# Fitting a nanobody to the sheet face of a bacterial thioesterase

The nanobody covers a surface of a bacterial thioesterase built mostly from β-strands, with a glutamate-rich loop and a bit of helix alongside. Exposed leucine and aromatic side chains lie among charged ones.

Target sequence: MFNSKVTIKSLNKLRNNMVGHVGIEFLEVSEGFIKASMPVDERTTQPFGLLHGGASVVLAETLCSVGALLHIDQEDQVAVGQEINANHIKSVKNGLVYGEAKAIHMGKKTHVWETRIVDEENQLICISRMTVAIITKKK

Starting nanobody: QVQLQESGGGLVQAGGSLRLSCAVSGIAISLLGMYWYRQAPGKQRELVAIIFTEGKIRYADSAKGRFTISRDNTKNTVYLQMDNLKPEDTAVYYCNARRHWDTYWGQGTQVTVSS

The two are predicted to dock like this:
């Protein structure tokens, strides 16, 4: 069940961690969908100045984990990343990239989310799929 | 059935201004990210400006300080105000709308800036 009370303003206040360190900014959240930007600069580039493939995975992981969290009973459950894969399609030197994650499956014990990361010209940079385990909290 | 129709293009002298409009039918623009792109002859299509569903705005470097994107939800229309136009701004300007992974394009409107 989607938590429709959550706003991008509230999500962006909770970035005092890796999400904030790499400059991720949430832009849209709705049922089964979440979108954010990430800068391509010294925080996210590899030694030759291109967007680090791992940074793209951080963006995808973040979107899918937050997306799953917003669709579970957070009082009784947690969402934990179980597997993520990514194919890196095109390099980027600067600007922003946009991650757009969509829920493919939201089961009782697992979610599957797919993320498309695009550059400012809407060209595909990375495609990623993540399995999120939904675990009942111990009391 | 989602349709985007650009208007407001034309011929203008350098230093002048134009206001482009993108009328959207079939869906409320409050549900859409709205984008302006342009394509000059022989060049690739490039981003000009974005207004996201939550109202945040982003400009390409070439547009900052000269162009303003805005929207009117009651008219279901997005605008691009272009000031201090230069010959380099000559291009076909395209309106683009996105909802999740769905993408919609207008037909484009020609802007020609003479020196």

All structures here, and all gains, losses and ties in binding, are computed rather than measured. Residues are numbered sequentially along each chain, not by an antibody scheme. Each candidate is made from and compared with the current lead, initially the starting nanobody.

## p.Arg58Lys

Can lysine stand in for arginine at binder position 58, in CDR2?

Predicted binding is weaker, so Arg58 stays. The arginine lies against target Leu96 and forms a salt bridge with target Glu120, whereas the lysine candidate cannot be placed reliably. Positive charge alone seems insufficient, perhaps because arginine's reach and flat guanidinium group matter.

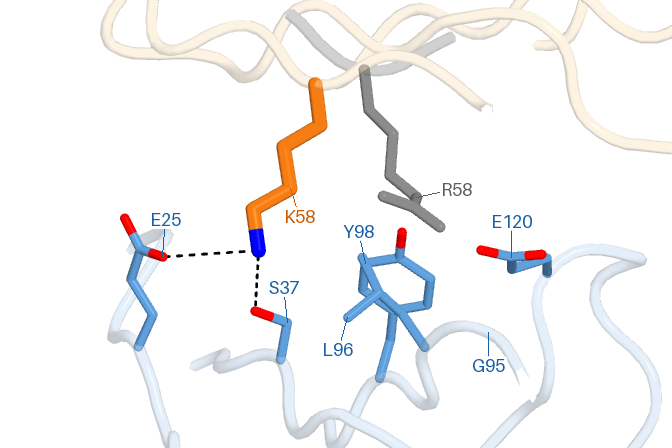
Binder p.Arg58Lys, with the old side chain in gray, the new in orange, and target residues including Leu96 and Glu120 in blue. Each close-up shows one of several predicted models, with close polar atoms joined by dashes; the discussion ignores those that don't recur across predictions.

## p.Phe52His and p.Thr103Gln

What happens when histidine replaces phenylalanine in CDR2 and glutamine replaces threonine in CDR3?

The pair is predicted to strengthen binding, and both enter the current lead. His52 keeps phenylalanine's packing against target Leu27 and Tyr98. The longer Gln103 hydrogen-bonds to target Asn122, which threonine only grazes. Binder Leu47, Ile50 and Thr53 also gain contacts with target Glu121, Tyr98 and Glu28, respectively. Neither substitution can be credited alone.

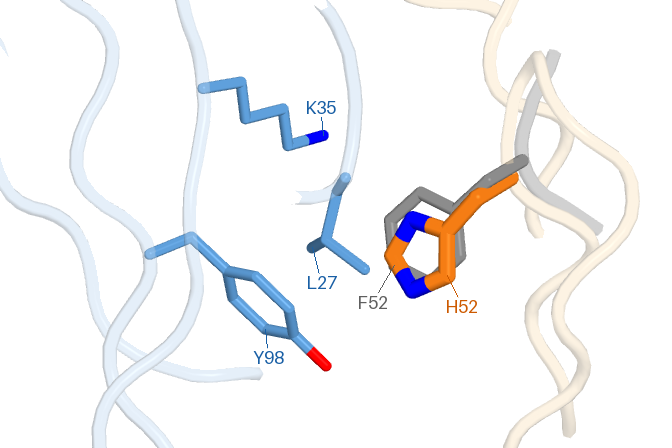
Binder p.Phe52His beside target Leu27, Lys35 and Tyr98.

## p.His52Ser

How does a small serine fare at the same CDR2 position?

This candidate is expected to be a much weaker binder, and His52 remains. No dependable binding arrangement emerges. Serine is probably too short to cover target Leu27 and Tyr98 as a ring does.

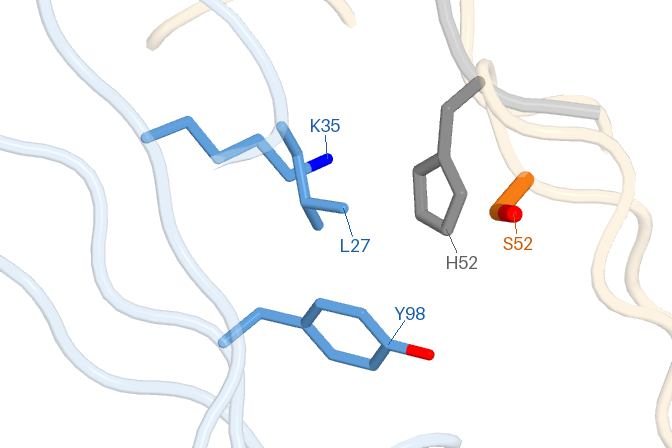
Binder p.His52Ser with target Leu27, Lys35 and Tyr98.

## p.Arg98His

What does histidine do in place of the binder's CDR3 Arg98?

It is predicted to weaken binding and is not kept. Like arginine, histidine touches and hydrogen-bonds to target Asn122. However, binder Leu47 loses its backbone hydrogen bond to target Glu121, and binder Thr53 no longer rests on target Glu28. The shorter, stiffer side chain may keep its partner at a cost to the fit elsewhere.

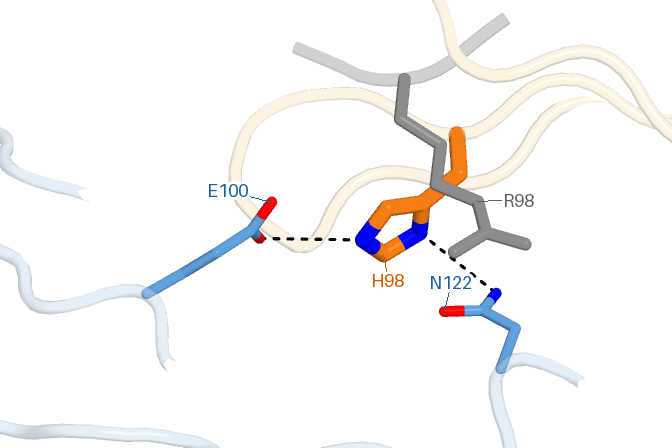
Binder p.Arg98His near target Glu100 and Asn122.

## p.Lys56Val

What follows from exchanging a charged CDR2 lysine for valine?

Predicted binding is stronger, and Val56 joins the current lead. Lysine lies along target Glu25 and forms a salt bridge with it, while valine sits against target Leu27. A compact hydrophobic contact plausibly outweighs an ion pair that must compete with water and restrain a flexible side chain.

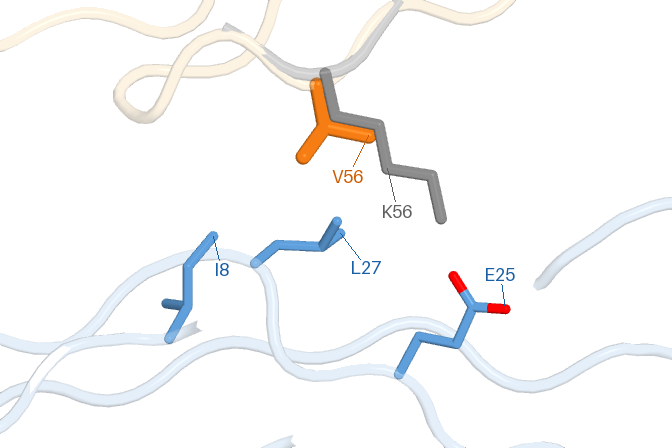
Binder p.Lys56Val with target Ile8, Glu25 and Leu27.

## p.His52Tyr

Does it matter if the ring at binder position 52 is tyrosine?

The substitution is predicted to weaken binding greatly, so histidine stays. Its contacts with target Leu27 and Tyr98 give way to an uncertain complex. Since phenylalanine also fits here in the starting design, tyrosine's hydroxyl may be hard to accommodate.

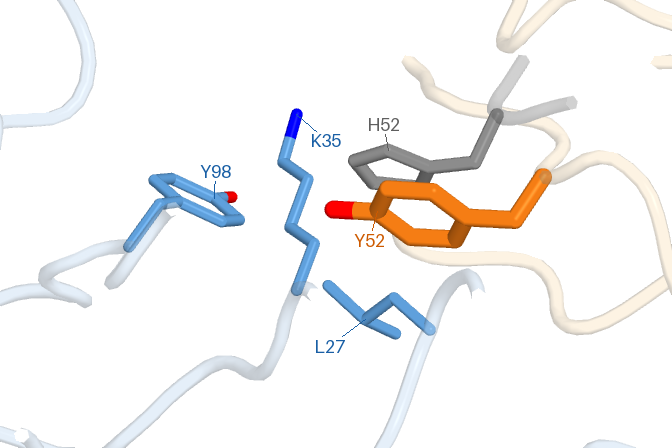
Binder p.His52Tyr beside target Leu27, Lys35 and Tyr98.

## p.Arg98Met

How does methionine, long but uncharged, compare with the CDR3 arginine?

Predicted binding is much weaker, and the current lead stands. The candidate has no well-defined position on the target. Methionine lacks both arginine's charge and a side-chain hydrogen-bond donor for target Asn122, and either loss could contribute.

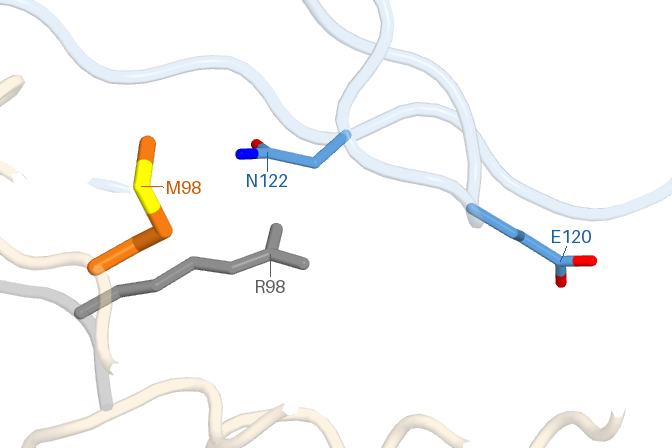
Binder p.Arg98Met near target Glu120 and Asn122.

## p.Arg58Val

What is the effect of valine at CDR2 position 58?

The result is expected to be a far weaker binder and is set aside. Its contacts cannot be assigned with confidence. Valine cannot reproduce arginine's salt bridge to target Glu120 and may be too short to reach target Leu96.

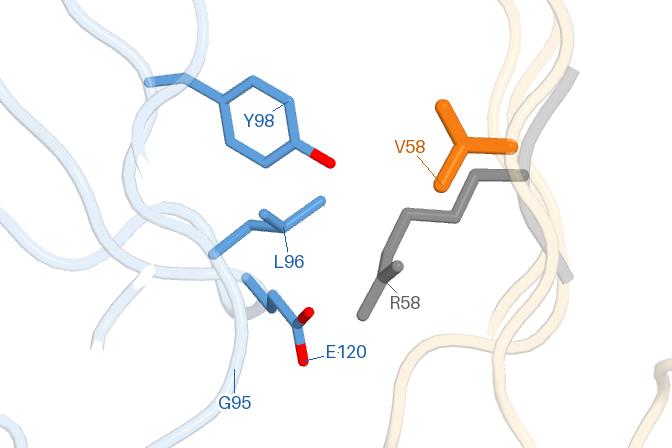
Binder p.Arg58Val with target Leu96, Tyr98 and Glu120.

## p.Tyr35Phe

What happens when the binder's CDR1 Tyr35 becomes phenylalanine?

Predicted binding is much weaker, so tyrosine is retained. It hydrogen-bonds to target Lys35, and with phenylalanine no trustworthy complex forms in the prediction. The side chains differ only by a hydroxyl, which suggests that this bond is an important anchor.

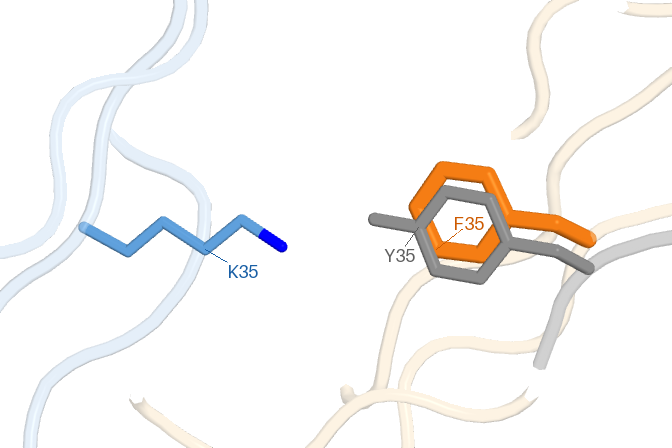
Binder p.Tyr35Phe beside target Lys35.

## p.Arg58Asp

How does the binder respond to charge reversal at CDR2 position 58?

Aspartate is predicted to weaken binding, and Arg58 stays. The contacts with target Leu96 and Glu120 disappear, as does the hydrogen bond from binder Trp101 to the backbone of target Glu100. In exchange, Asp58 hydrogen-bonds to target Tyr98, and binder Glu54 to the backbone of target Val29. This partial compensation may explain why aspartate costs less than valine.

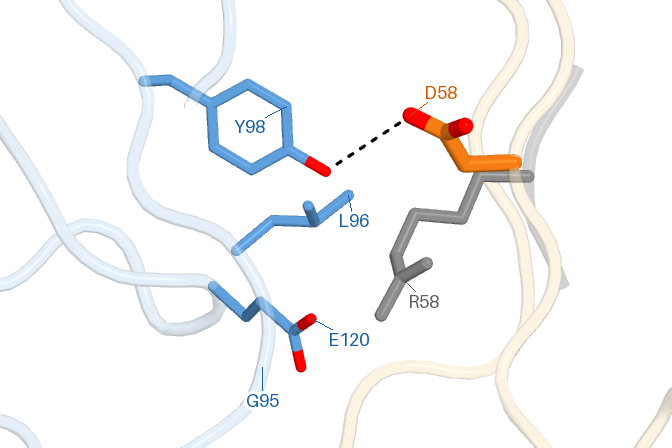
Binder p.Arg58Asp with target Leu96, Tyr98 and Glu120.

## p.Arg98Ile

Does branched, hydrophobic isoleucine suit CDR3 position 98?

This candidate is expected to be a much weaker binder and is dropped. Arginine's hydrogen bond to target Asn122 has no counterpart in an isoleucine side chain, and the binder's placement is uncertain. As with methionine, a nonpolar residue appears mismatched to this polar spot.

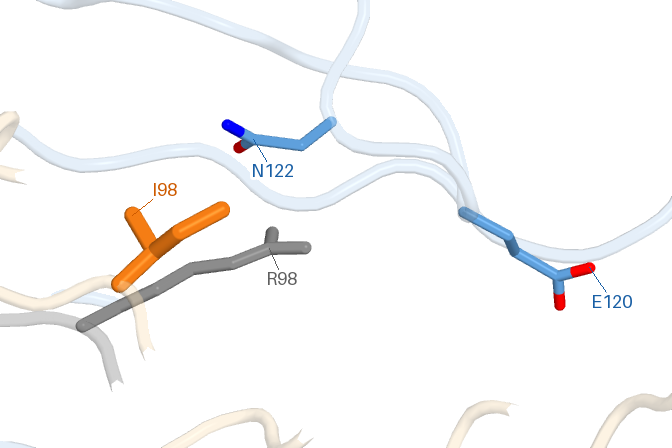
Binder p.Arg98Ile near target Glu120 and Asn122.

## p.Ile50Glu and p.Arg98Tyr

What comes of combining glutamate at CDR2 position 50 with tyrosine at CDR3 position 98?

Together they are predicted to weaken binding sharply, and neither is kept. In the current lead, Ile50 rests on target Tyr98 and binder Arg98 engages target Asn122, but the candidate yields no reliable arrangement. A charge at a hydrophobic contact, a bulky neutral ring replacing arginine, or both could be responsible.

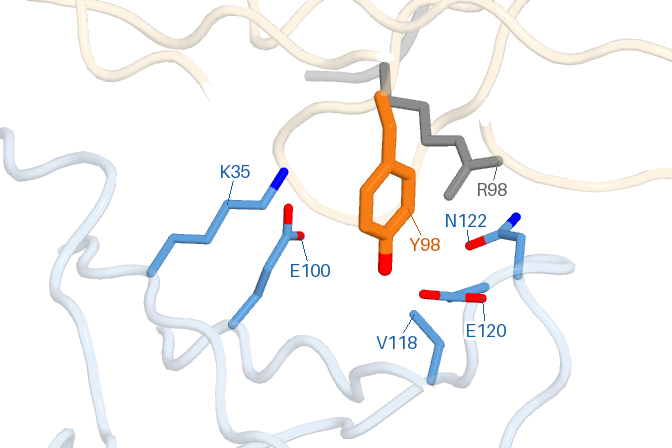
Binder p.Arg98Tyr among target Lys35, Glu100, Val118, Glu120 and Asn122.

## p.Trp101Phe

How does phenylalanine perform in place of the CDR3 tryptophan?

Predicted binding is far weaker, so Trp101 remains. Tryptophan lies across target Lys102, Glu114 and Arg116 and hydrogen-bonds to the backbone of target Glu100. Phenylalanine offers less surface and no ring NH, which may be why this candidate finds no convincing fit.

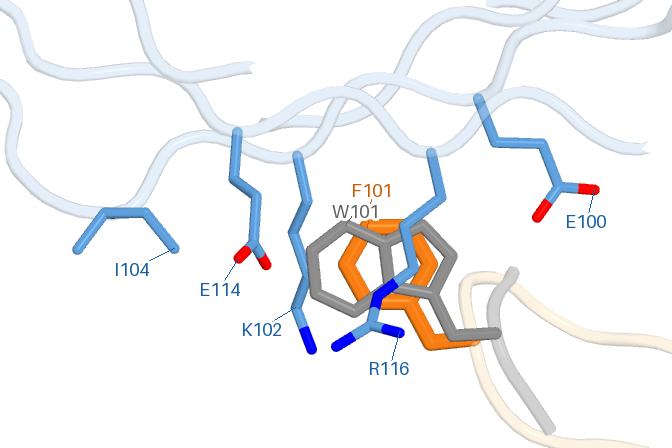
Binder p.Trp101Phe with target Glu100, Lys102, Glu114 and Arg116.

## p.Arg98Lys

What does lysine do at CDR3 position 98?

Predicted binding is much stronger, and Lys98 enters the current lead. It preserves the packing and hydrogen bond with target Asn122 and adds a salt bridge to target Glu100. Asn122 also gains a hydrogen bond from binder Tyr37 and packing from binder Gln103. Lysine's compact charged tip seems to fit where arginine's broader one cannot, letting its neighbors close in.

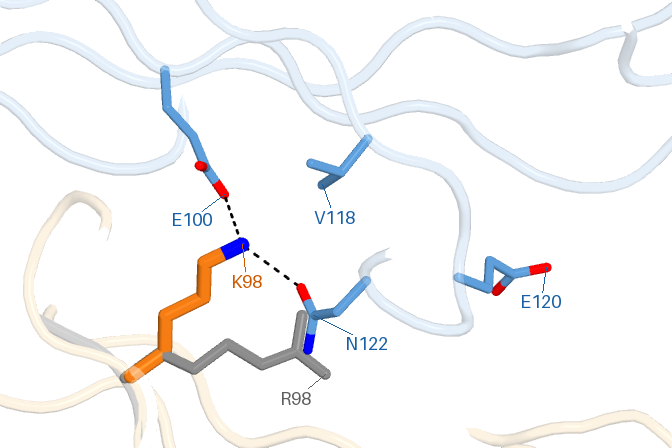
Binder p.Arg98Lys among target Glu100, Val118, Glu120 and Asn122.

## p.Asn96Asp

What changes when the binder's CDR3 Asn96 becomes negatively charged aspartate?

Predicted binding is essentially unchanged, and the current lead keeps asparagine. Asn96 only brushes target Asn122, and aspartate makes no lasting target contact. The hydrogen bond from binder Tyr37 to Asn122 is lost, apparently at little cost.

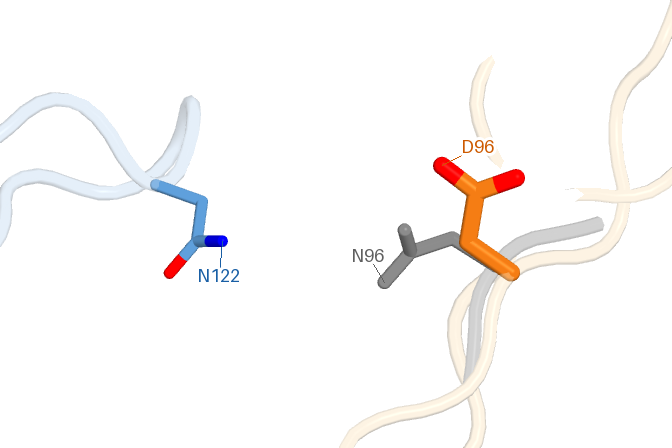
Binder p.Asn96Asp near target Asn122.

## p.Glu54Asp

What is the effect of shortening the CDR2 glutamate while keeping its charge?

The candidate is expected to be a much weaker binder, so Glu54 stays. Glutamate contacts target Ile8 and Glu28 and hydrogen-bonds to the backbone of target Val29. Aspartate instead lies against target Leu27 and Tyr98, hydrogen-bonding to the latter, and the nanobody shifts.

Binder Tyr35 trades target Lys35 for Asn122, and binder Tyr37 loses target Glu120 and Glu121, although binder Ile50 picks up Glu121. The shorter side chain may be unable to hold the original alignment.

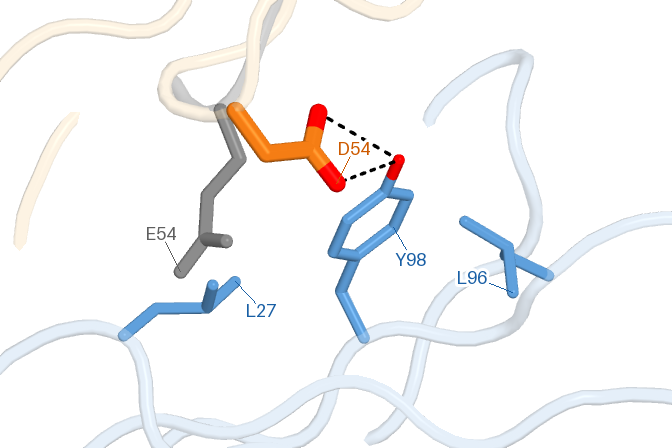
Binder p.Glu54Asp with target Leu27, Leu96 and Tyr98, the old binder superimposed on the new pose.

## p.Glu54Val

How does nonpolar valine fare at that CDR2 position?

It is predicted to weaken binding greatly and is not adopted. Valine still touches target Ile8 but loses the contacts with target Glu28 and the Val29 backbone. Neighboring binder Thr53 also lets go of Glu28. Together with aspartate, this suggests that the position needs both length and a polar tip.

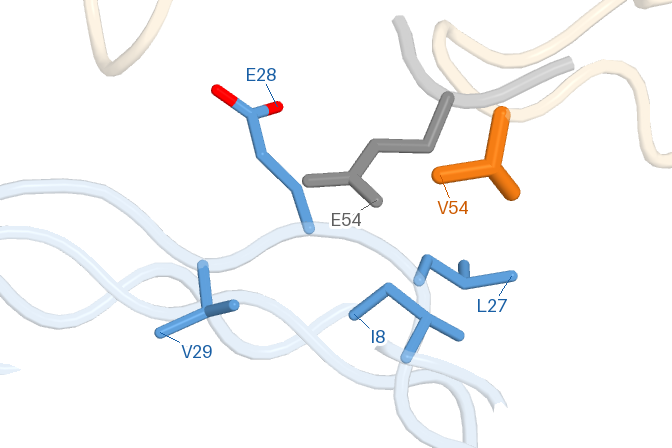
Binder p.Glu54Val with target Ile8, Leu27, Glu28 and Val29.

## The final design and what the predictions favor

The best design carries p.Phe52His, p.Lys56Val, p.Arg98Lys and p.Thr103Gln. It is expected to be a much stronger binder than the starting nanobody, and its interface is predicted with confidence.

Final sequence: QVQLQESGGGLVQAGGSLRLSCAVSGIAISLLGMYWYRQAPGKQRELVAIIHTEGVIRYADSAKGRFTISRDNTKNTVYLQMDNLKPEDTAVYYCNAKRHWDQYWGQGTQVTVSS

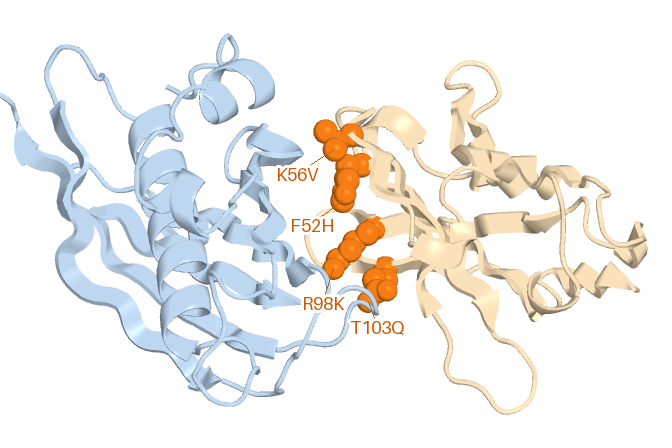
The final complex, with the target in pale blue, the binder in pale orange, and side chains that differ from the start as orange spheres.

Over target Leu27 and Tyr98, the predictions favor moderately sized packing residues in CDR2: Ile50, His52 and Val56. Around them, they favor long polar side chains, with binder Glu54 reaching the target's Val29 backbone and binder Arg58 spanning target Leu96 and Glu120. In CDR1, they favor Tyr35, with its hydroxyl available to target Lys35.

In CDR3, they favor the broad indole of Trp101 and a lysine at position 98 that links target Glu100 and Asn122. Binder Gln103 also engages Asn122, though its benefit is not separated from that of His52.

On the binder, the predictions argue against nonpolar residues or histidine at 98, serine or tyrosine at 52, shorter side chains at 54 and 58, and phenylalanine at 35 or 101. Even similar residues need to be judged by their surroundings: this target favors lysine over arginine at binder position 98, and arginine over lysine at 58.